# Shaping a helical minibinder against an N6-adenine-specific methylase

The target was an N6-adenine-specific methylase from Candidatus Kinetoplastibacterium. Its binding site spanned helices and a neighbouring strand, where isoleucine and tyrosine side chains lay among lysines.

Target sequence: MIKNSIRIISGQYRNTKVTFPTMQGLRPTPNKVKGTLFNWISNYWNNNFTDKNVLDLFAGSGSLGFEAASRGTNFVQMVDNNKEAIIFIKKTIEKIKNKNIYIYYGDAIDFICKKNTKQFDLILLDPPFNQNILNQLWTLIPKTLKKSGIIYSESELDMMTPENFTLLKSNKSGMVYSKLMLYDHKI

Starting binder, 69 residues: QELSESELEEIEEFLDETDEEILELFDEFVEKYDPIKNKSDYKKKKNELVEEVDEIEEERREVLRRFRQ

Predicted starting complex, target first:
Amino acid sequence: MIKNSIRIISGQYRNTKVTFPTMQGLRPTPNKVKGTLFNWISNYWNNNFTDKNVLDLFAGSGSLGFEAASRGTNFVQMVDNNKEAIIFIKKTIEKIKNKNIYIYYGDAIDFICKKNTKQFDLILLDPPFNQNILNQLWTLIPKTLKKSGIIYSESELDMMTPENFTLLKSNKSGMVYSKLMLYDHKI
Amino acid sequence: QELSESELEEIEEFLDETDEEILELFDEFVEKYDPIKNKSDYKKKKNELVEEVDEIEEERREVLRRFRQ
């Protein structure tokens, strides 16, 4: 039987199953990678999640965004253009009864350019590989970052750190390259 | 630019309203239907949701197409 769930690691929703549809290309971040990521984030935030805004720009299962919410972030914005993903994300929100997770069904670039009115302390990125999409994201995302905001990217390719970003942490686990970056806001 | 400020505002309002309508459709479906409890109807109701969302998206594209210059 194919497993279509992953558990939240820590926080107020610890051990909750996040279910997700069986779909091409939808693989939640493994818990080992998720654990490493949130250790990096916790250290960077000095163990204080409570005033942080998070954007999960290609939410998929929502696993990363749910983990952030579980650890007590101020709010999480999730974006995905897949109807099945949205159904499953909303089912999980209903189960945990969280009121600080917001959903946008639609294109990530449209969200950033046309809908978003917020600034974020953390942006989570696992976009499909497409050089045109990647190029647009790297130019658009800095406008939505708070001062000292960080970006987590995940890829099966070892991509170069984009211009004006500073690599803070990196790891490879299995086929997953994980990178935490800071944008250099020029004064 | 061929659109007036009034026309741009009408388009933005339409997009905001249809964004809300789409999310309400998802919320209603998730609230009412479960794949285990509603096994016999679930696939049919999910397909109806998908069709409704697709119709709204097509309407949005039609509106944008008419005002794109």

All structures were predicted, and effects on binding were judged by a computed score rather than by experiment.

In the starting model, binder F26 on helix 1 nestled among target K83, I86, I87, K90 and Y105. Smaller hydrophobic residues from both binder helices surrounded it, with salt bridges at the rim. Each round began from the current lead, the best design so far, and was compared with it.

## Round 1: L64F

L64F, in helix 2, was far inferior by the score and was dropped. Binder L64 had made no steady contact with the target, and the variant could not be placed reliably, so the contacts did not explain the loss.

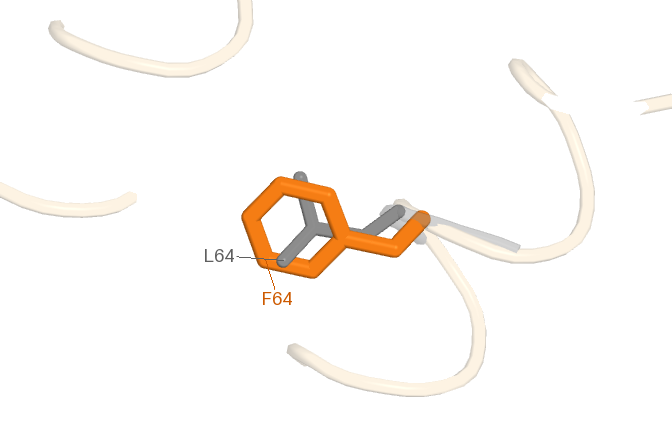
L64F overlaid on the earlier pose, with the old side chain gray and the new one orange; target residues, otherwise blue, are too distant to appear. Here and below, any dashes link polar atoms that lie close in one sampled model; the text follows the consensus of the predictions, so the two can differ.

## Round 2: E57D

E57D, also in helix 2, proved superior by the score and gave the new lead. Both glutamate and aspartate lay against target Y105 and hydrogen-bonded to it. The shorter side chain may have held the same acidic group with less flexibility, although the contacts themselves were unchanged.

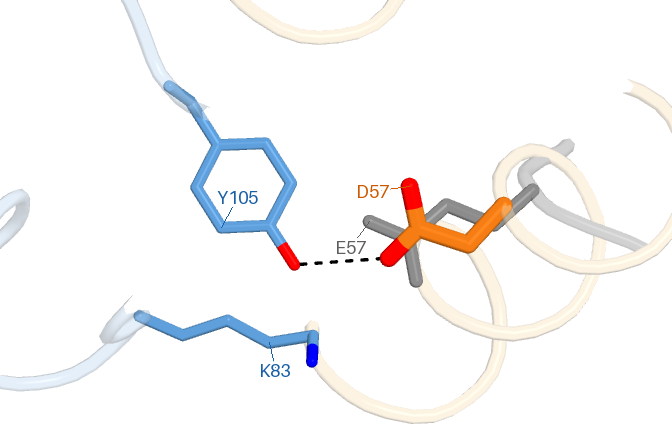
E57D beside target K83 and Y105.

## Round 3: D16E, F29L, I56V, R68Y

Together, D16E, F29L, I56V and R68Y scored as far inferior, and the lead stood. In helix 1, D16 had paired with target K115 and F29 had covered target I87. In helix 2, I56 had lacked a steady partner, while R68 had sat near the like charge of target K114. No convincing complex emerged, and no single substitution could be blamed.

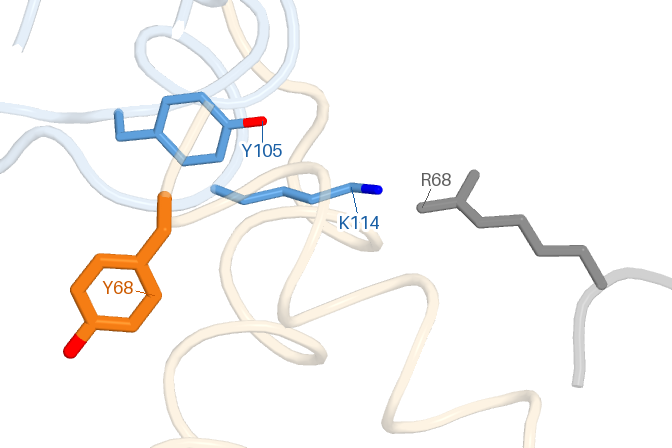
R68Y overlaid on the earlier pose, with target Y105 and K114.

## Round 4: D16N, V50A

The pair D16N and V50A was far inferior by the score and was discarded. Asparagine removed the charge facing target K115, and alanine shortened a helix 2 side chain that had touched target K83. Either might have mattered, but the variant's placement was too uncertain to tell.

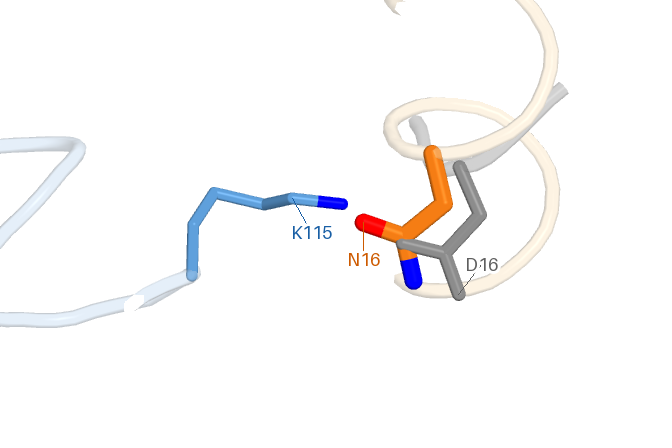
D16N on the earlier pose, near target K115.

## Round 5: F26E, L64D, R68Q

By the score, F26E with L64D and R68Q was far inferior, leaving the lead unchanged. Binder L64 had only grazed target K114, and R68 had lain near that lysine, whereas F26 had filled the hydrophobic centre. Burying a charge there was a plausible cause, though it was not isolated and no dependable arrangement was predicted.

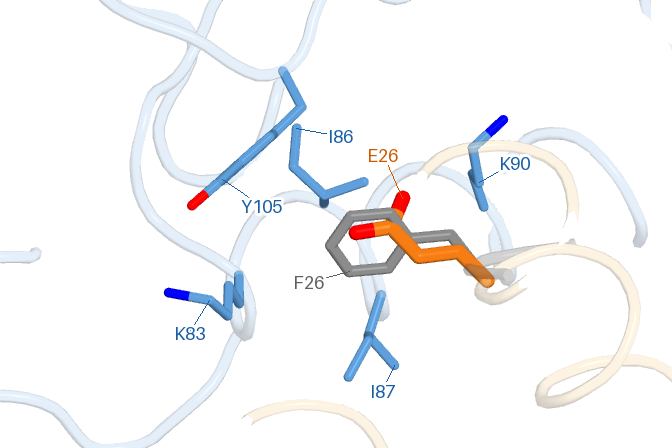
F26E on the earlier pose, among target K83, I86, I87, K90 and Y105.

## Round 6: F26Q

F26Q alone was far inferior by the score and was rejected. The binder lost its well-defined placement. Glutamine is neutral but polar, so the failures at this position suggested that the target's isoleucines, tyrosine ring and lysine stems needed a large nonpolar partner.

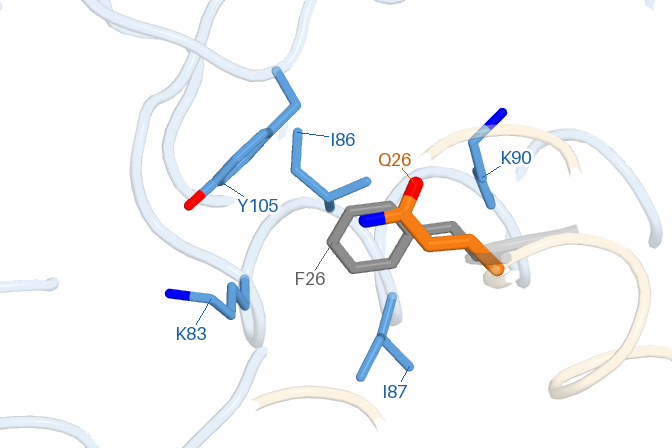
F26Q on the earlier pose, with target K83, I86, I87, K90 and Y105.

## Round 7: L15Y, R60Y

Combining L15Y and R60Y gave a far inferior score, and neither was kept. L15 in helix 1 had brushed target K115, and R60 in helix 2 had brushed target Y104. Such light contacts did little to explain why the variant found no clear position.

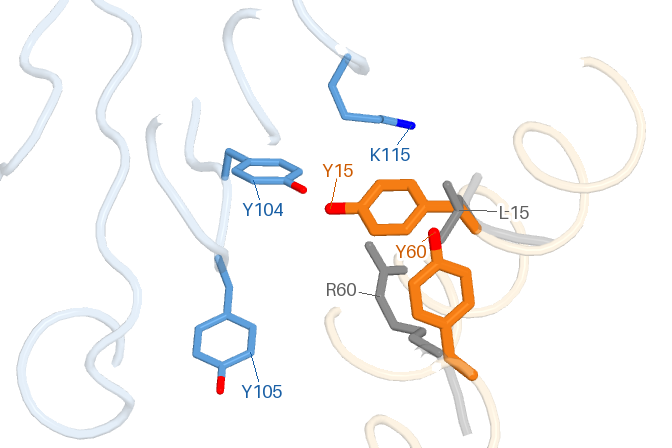
R60Y and L15Y on the earlier pose, with target Y104, Y105 and K115.

## Round 8: D19W

D19W, in helix 1, was far inferior by the score and was set aside. Aspartate had formed a salt bridge with target K115, and the tryptophan variant had no trustworthy placement. Its bulky ring may have been hard to accommodate at this edge.

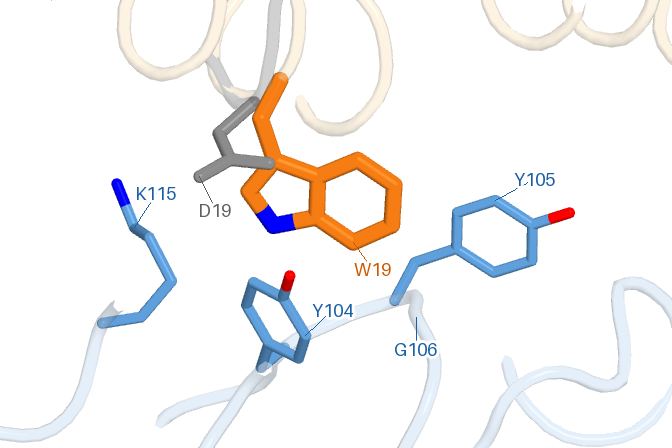
D19W on the earlier pose, near target Y104, Y105, G106 and K115.

## Round 9: D19S, V50Y

D19S with V50Y was far superior by the score and became the current lead. Binder S19 gave up the bridge to target K115 and rested against target Y104, suggesting that size, more than lost charge, had troubled tryptophan. Binder Y50 kept valine's contact with target K83, reached I87 and hydrogen-bonded to E84.

Elsewhere, binder R60 gained a hydrogen bond to the backbone of target Y105, while D57 lost its bond to that residue. Binder V30 and K46 lost packing against target K90 and E84, respectively. Tyrosine's broader coverage was an attractive explanation, but the substitutions shared the credit.

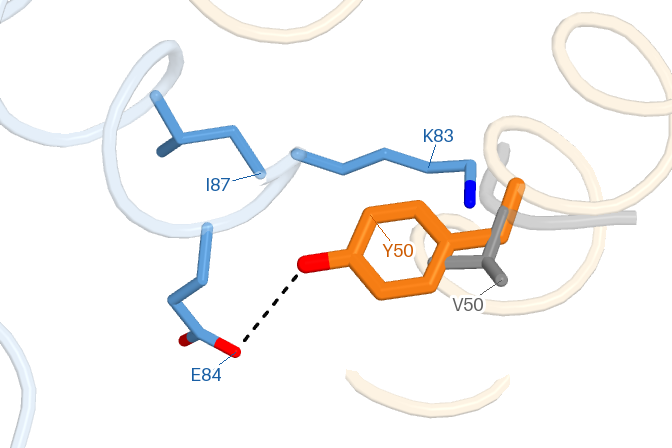
V50Y with target K83, E84 and I87.

## Round 10: P35E, D57S, R60Q

The score rated P35E, D57S and R60Q together far inferior, so the lead held. Loop residue P35 had scarcely reached target K91, while binder D57 and R60 had both engaged target Y105. Disturbing that pair, or loosening the loop, could have accounted for the uncertain placement.

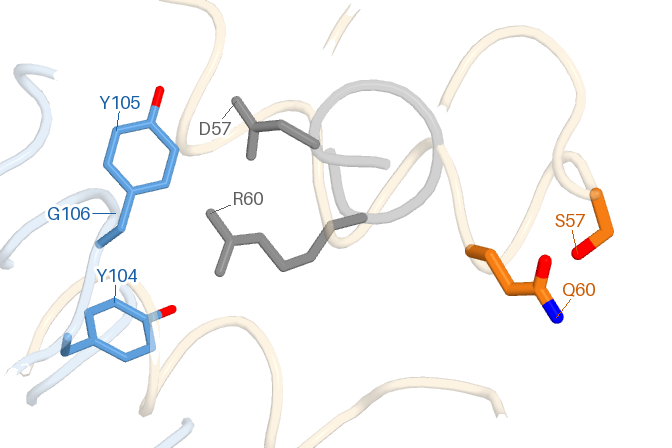
R60Q and D57S on the earlier pose, with target Y104, Y105 and G106.

## Round 11: D16P, I22F, L49F, D54Y

A variant carrying D16P, I22F, L49F and D54Y was far inferior by the score and went no further. It removed the acids paired with target K115 and K83 and enlarged the side chains against target Y105 and I87. Proline may also have distorted helix 1, but no reliable complex was available to inspect.

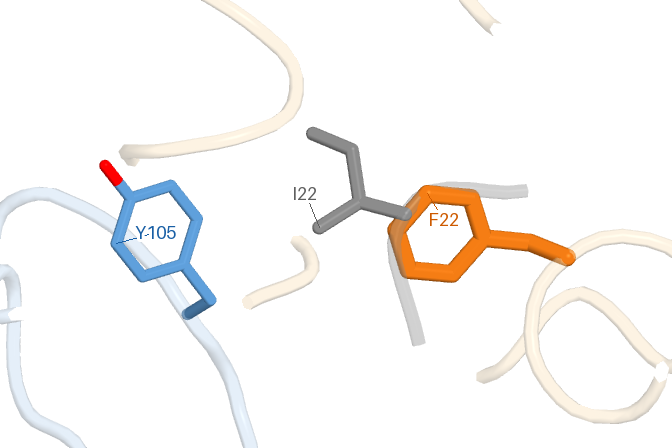
I22F on the earlier pose, beside target Y105.

## Round 12: D16Q, E31Y, P35W, L64Y

D16Q, E31Y, P35W and L64Y produced a far inferior score and were dropped. Binder D16 had bridged to target K115, and L64 had by now settled against target D110 and K114. Binder E31 and P35 had only skimmed target E94 and K91. The variant's position was unresolved, as was the cause.

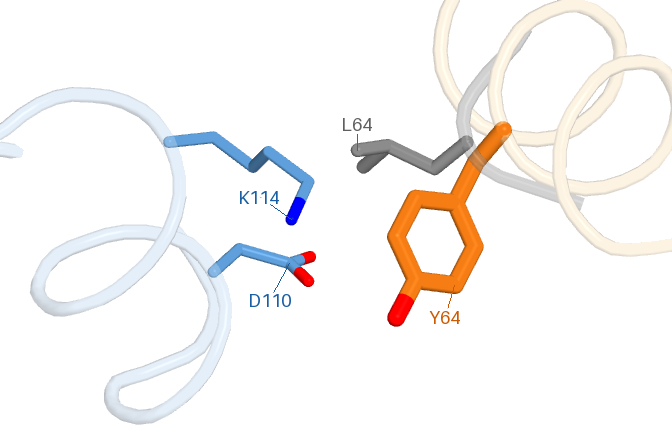
L64Y on the earlier pose, with target D110 and K114.

## Round 13: D16G

D16G was about level by the score, so the lead retained aspartate. Glycine lost the packing and salt bridge with target K115 and only grazed target Y104. Binder F26, L64 and F67 also lost contact with target Y105, D110 and K114, respectively. The bridge thus appeared dispensable, making its loss an unlikely sole cause of the earlier failures involving D16.

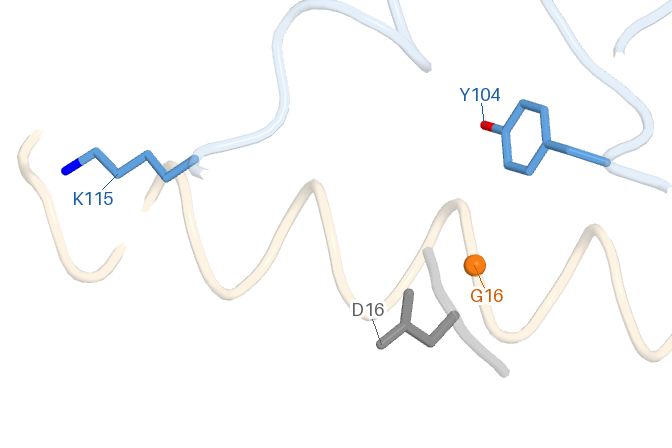
D16G with target Y104 and K115.

## Round 14: E31D, V53M

E31D plus V53M was far inferior by the score and was not kept. In helix 1, D31 lost a faint contact with target E94. In helix 2, M53 still met target K83 and Y105. Binder D57 gained polar contacts with those same residues, and target K114 exchanged binder F67 for I11. Methionine may have fitted less well, but the contacts did not explain so large a drop.

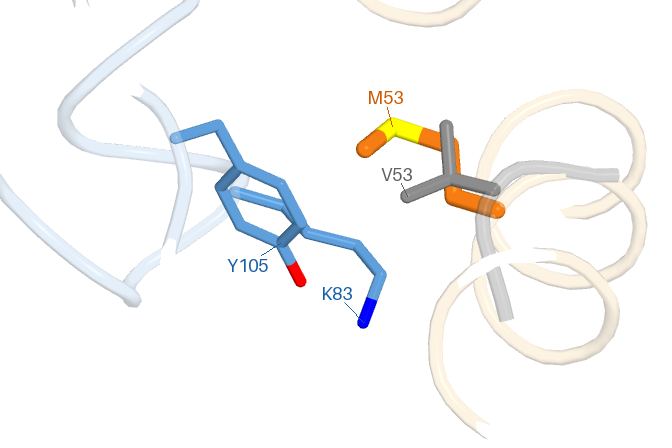
V53M beside target K83 and Y105.

## Round 15: L23D, L64F

L23D with L64F scored on a par with the current lead, which stayed. In helix 1, D23 traded leucine's contact with target I103 for a salt bridge to K90, and binder D34 gained one to target K91. Binder F64 lay against target D110 and K114, as leucine had. The contrast with round 1 suggested that the effect of L64F depended on the surrounding sequence.

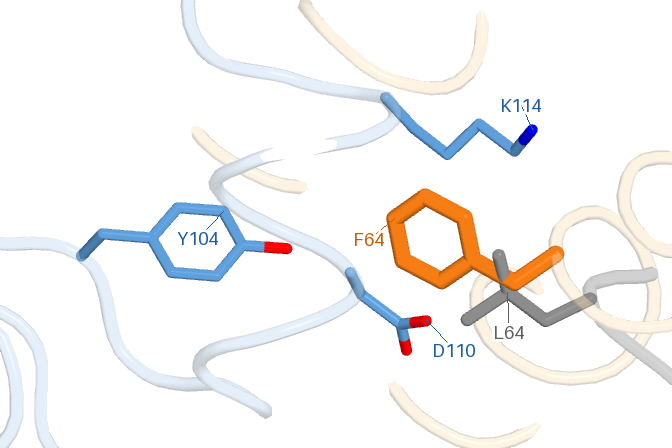
L64F with target Y104, D110 and K114.

## Round 16: L23F, D54H, R60E

L23F, D54H and R60E were jointly far inferior by the score and were rejected. The original residues had supplied packing against target I103, a salt bridge to K83 and a hydrogen bond to the Y105 backbone. Glutamate cannot donate hydrogen bonds as arginine does, one possible reason that no credible complex appeared.

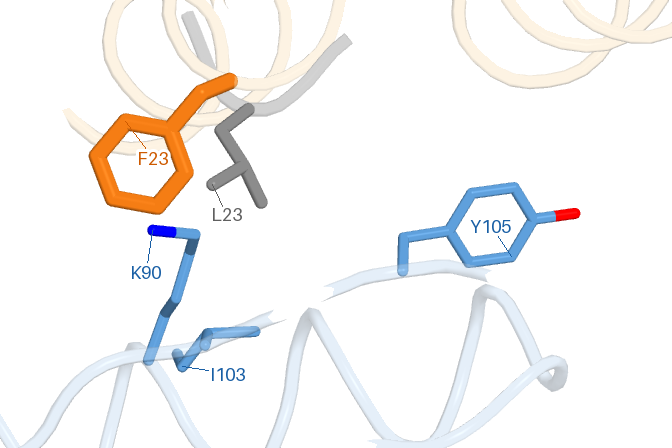
L23F on the earlier pose, near target K90, I103 and Y105.

## Round 17: L23D, I36D, K43E, L64F

The set L23D, I36D, K43E and L64F was superior by the score and was carried forward. Binder D23 and F64 repeated their round 15 contacts. Binder D57 gained polar contacts with target K83 and Y105, F26 slipped off that tyrosine, and I11 replaced F67 against target K114.

Comparison with round 15 pointed to I36D in the loop and K43E in helix 2, although neither position steadily touched the target before or after. Their added negative charge may have suited the lysine-rich site from a distance.

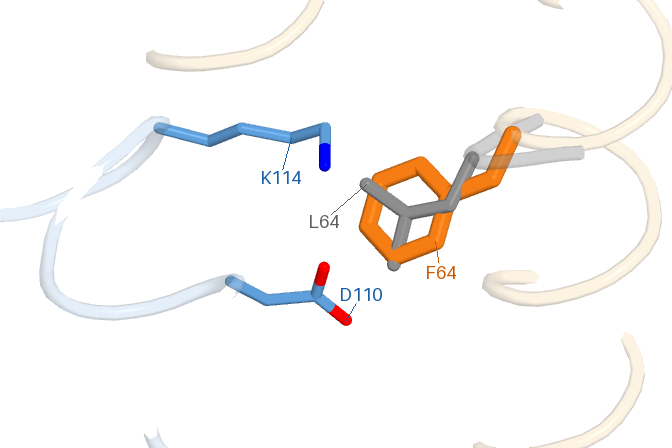
L64F beside target D110 and K114.

## Round 18: E20R, S40G, V63A

With E20R, S40G and V63A, the design was superior by the score and took the lead. These positions, in helix 1, the loop and helix 2, had no steady target partners before or after, so the benefit was presumably indirect. Binder D16 switched its bridge from target K115 to K114, F26 regained target Y105, and R60 added a hydrogen bond to target Y104. Binder I11 and L15 lost contact with target K114 and K115, respectively.

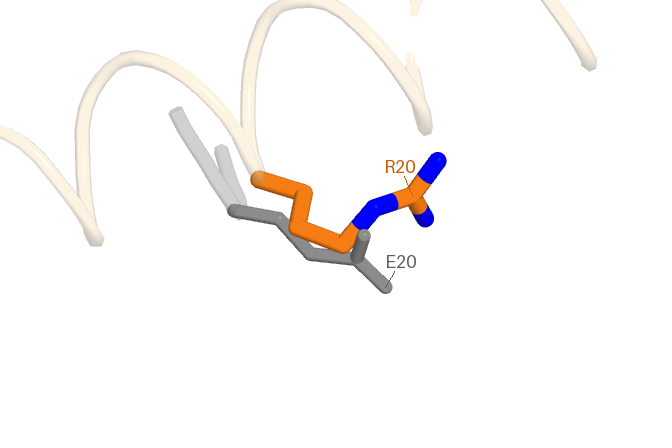
E20R, with no target residue close enough to be drawn.

## What the target wanted from a binder

The round 18 design was the overall best, far superior to the start by the score, with a confidently predicted interface. It carried D19S, E20R, L23D, I36D, S40G, K43E, V50Y, E57D, V63A and L64F.

Final sequence: QELSESELEEIEEFLDETSREIDELFDEFVEKYDPDKNKGDYEKKKNELYEEVDEIDEERREAFRRFRQ

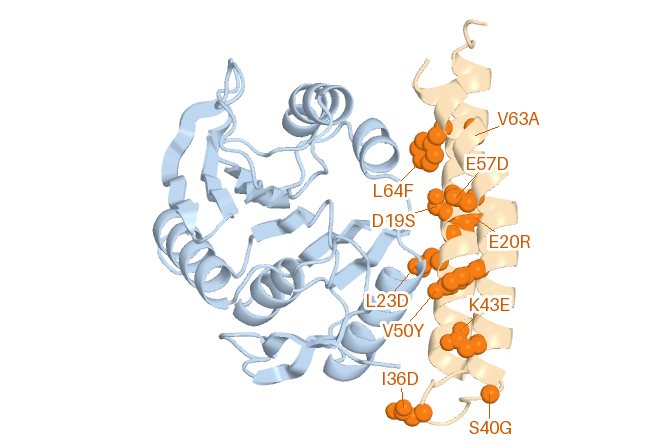
The final complex, with the target pale blue, the binder pale orange and side chains that differ from the start as orange spheres.

The predictions favored a hydrophobic centre over target I87, Y105 and the stem of K83, built from aromatic binder F26 and Y50 and supported by I22, F29, V30 and a compact V53. Around it they favored complementary charges: binder D23 and D27 for target K90, D54 for target K83, and K46 for target E84.

Along the target strand, the preferred design placed a short acid at binder position 57 and a hydrogen-bonding arginine at 60. Farther along, binder F64 and F67 covered target C113 and K114, while R68 paired with target D110.

The predictions argued most directly against a polar residue at binder position 26 and tryptophan at 19, where a small serine was accommodated. Enlarging V53 or replacing D54 or R60 also fared badly, but only in combinations, so those warnings were less certain.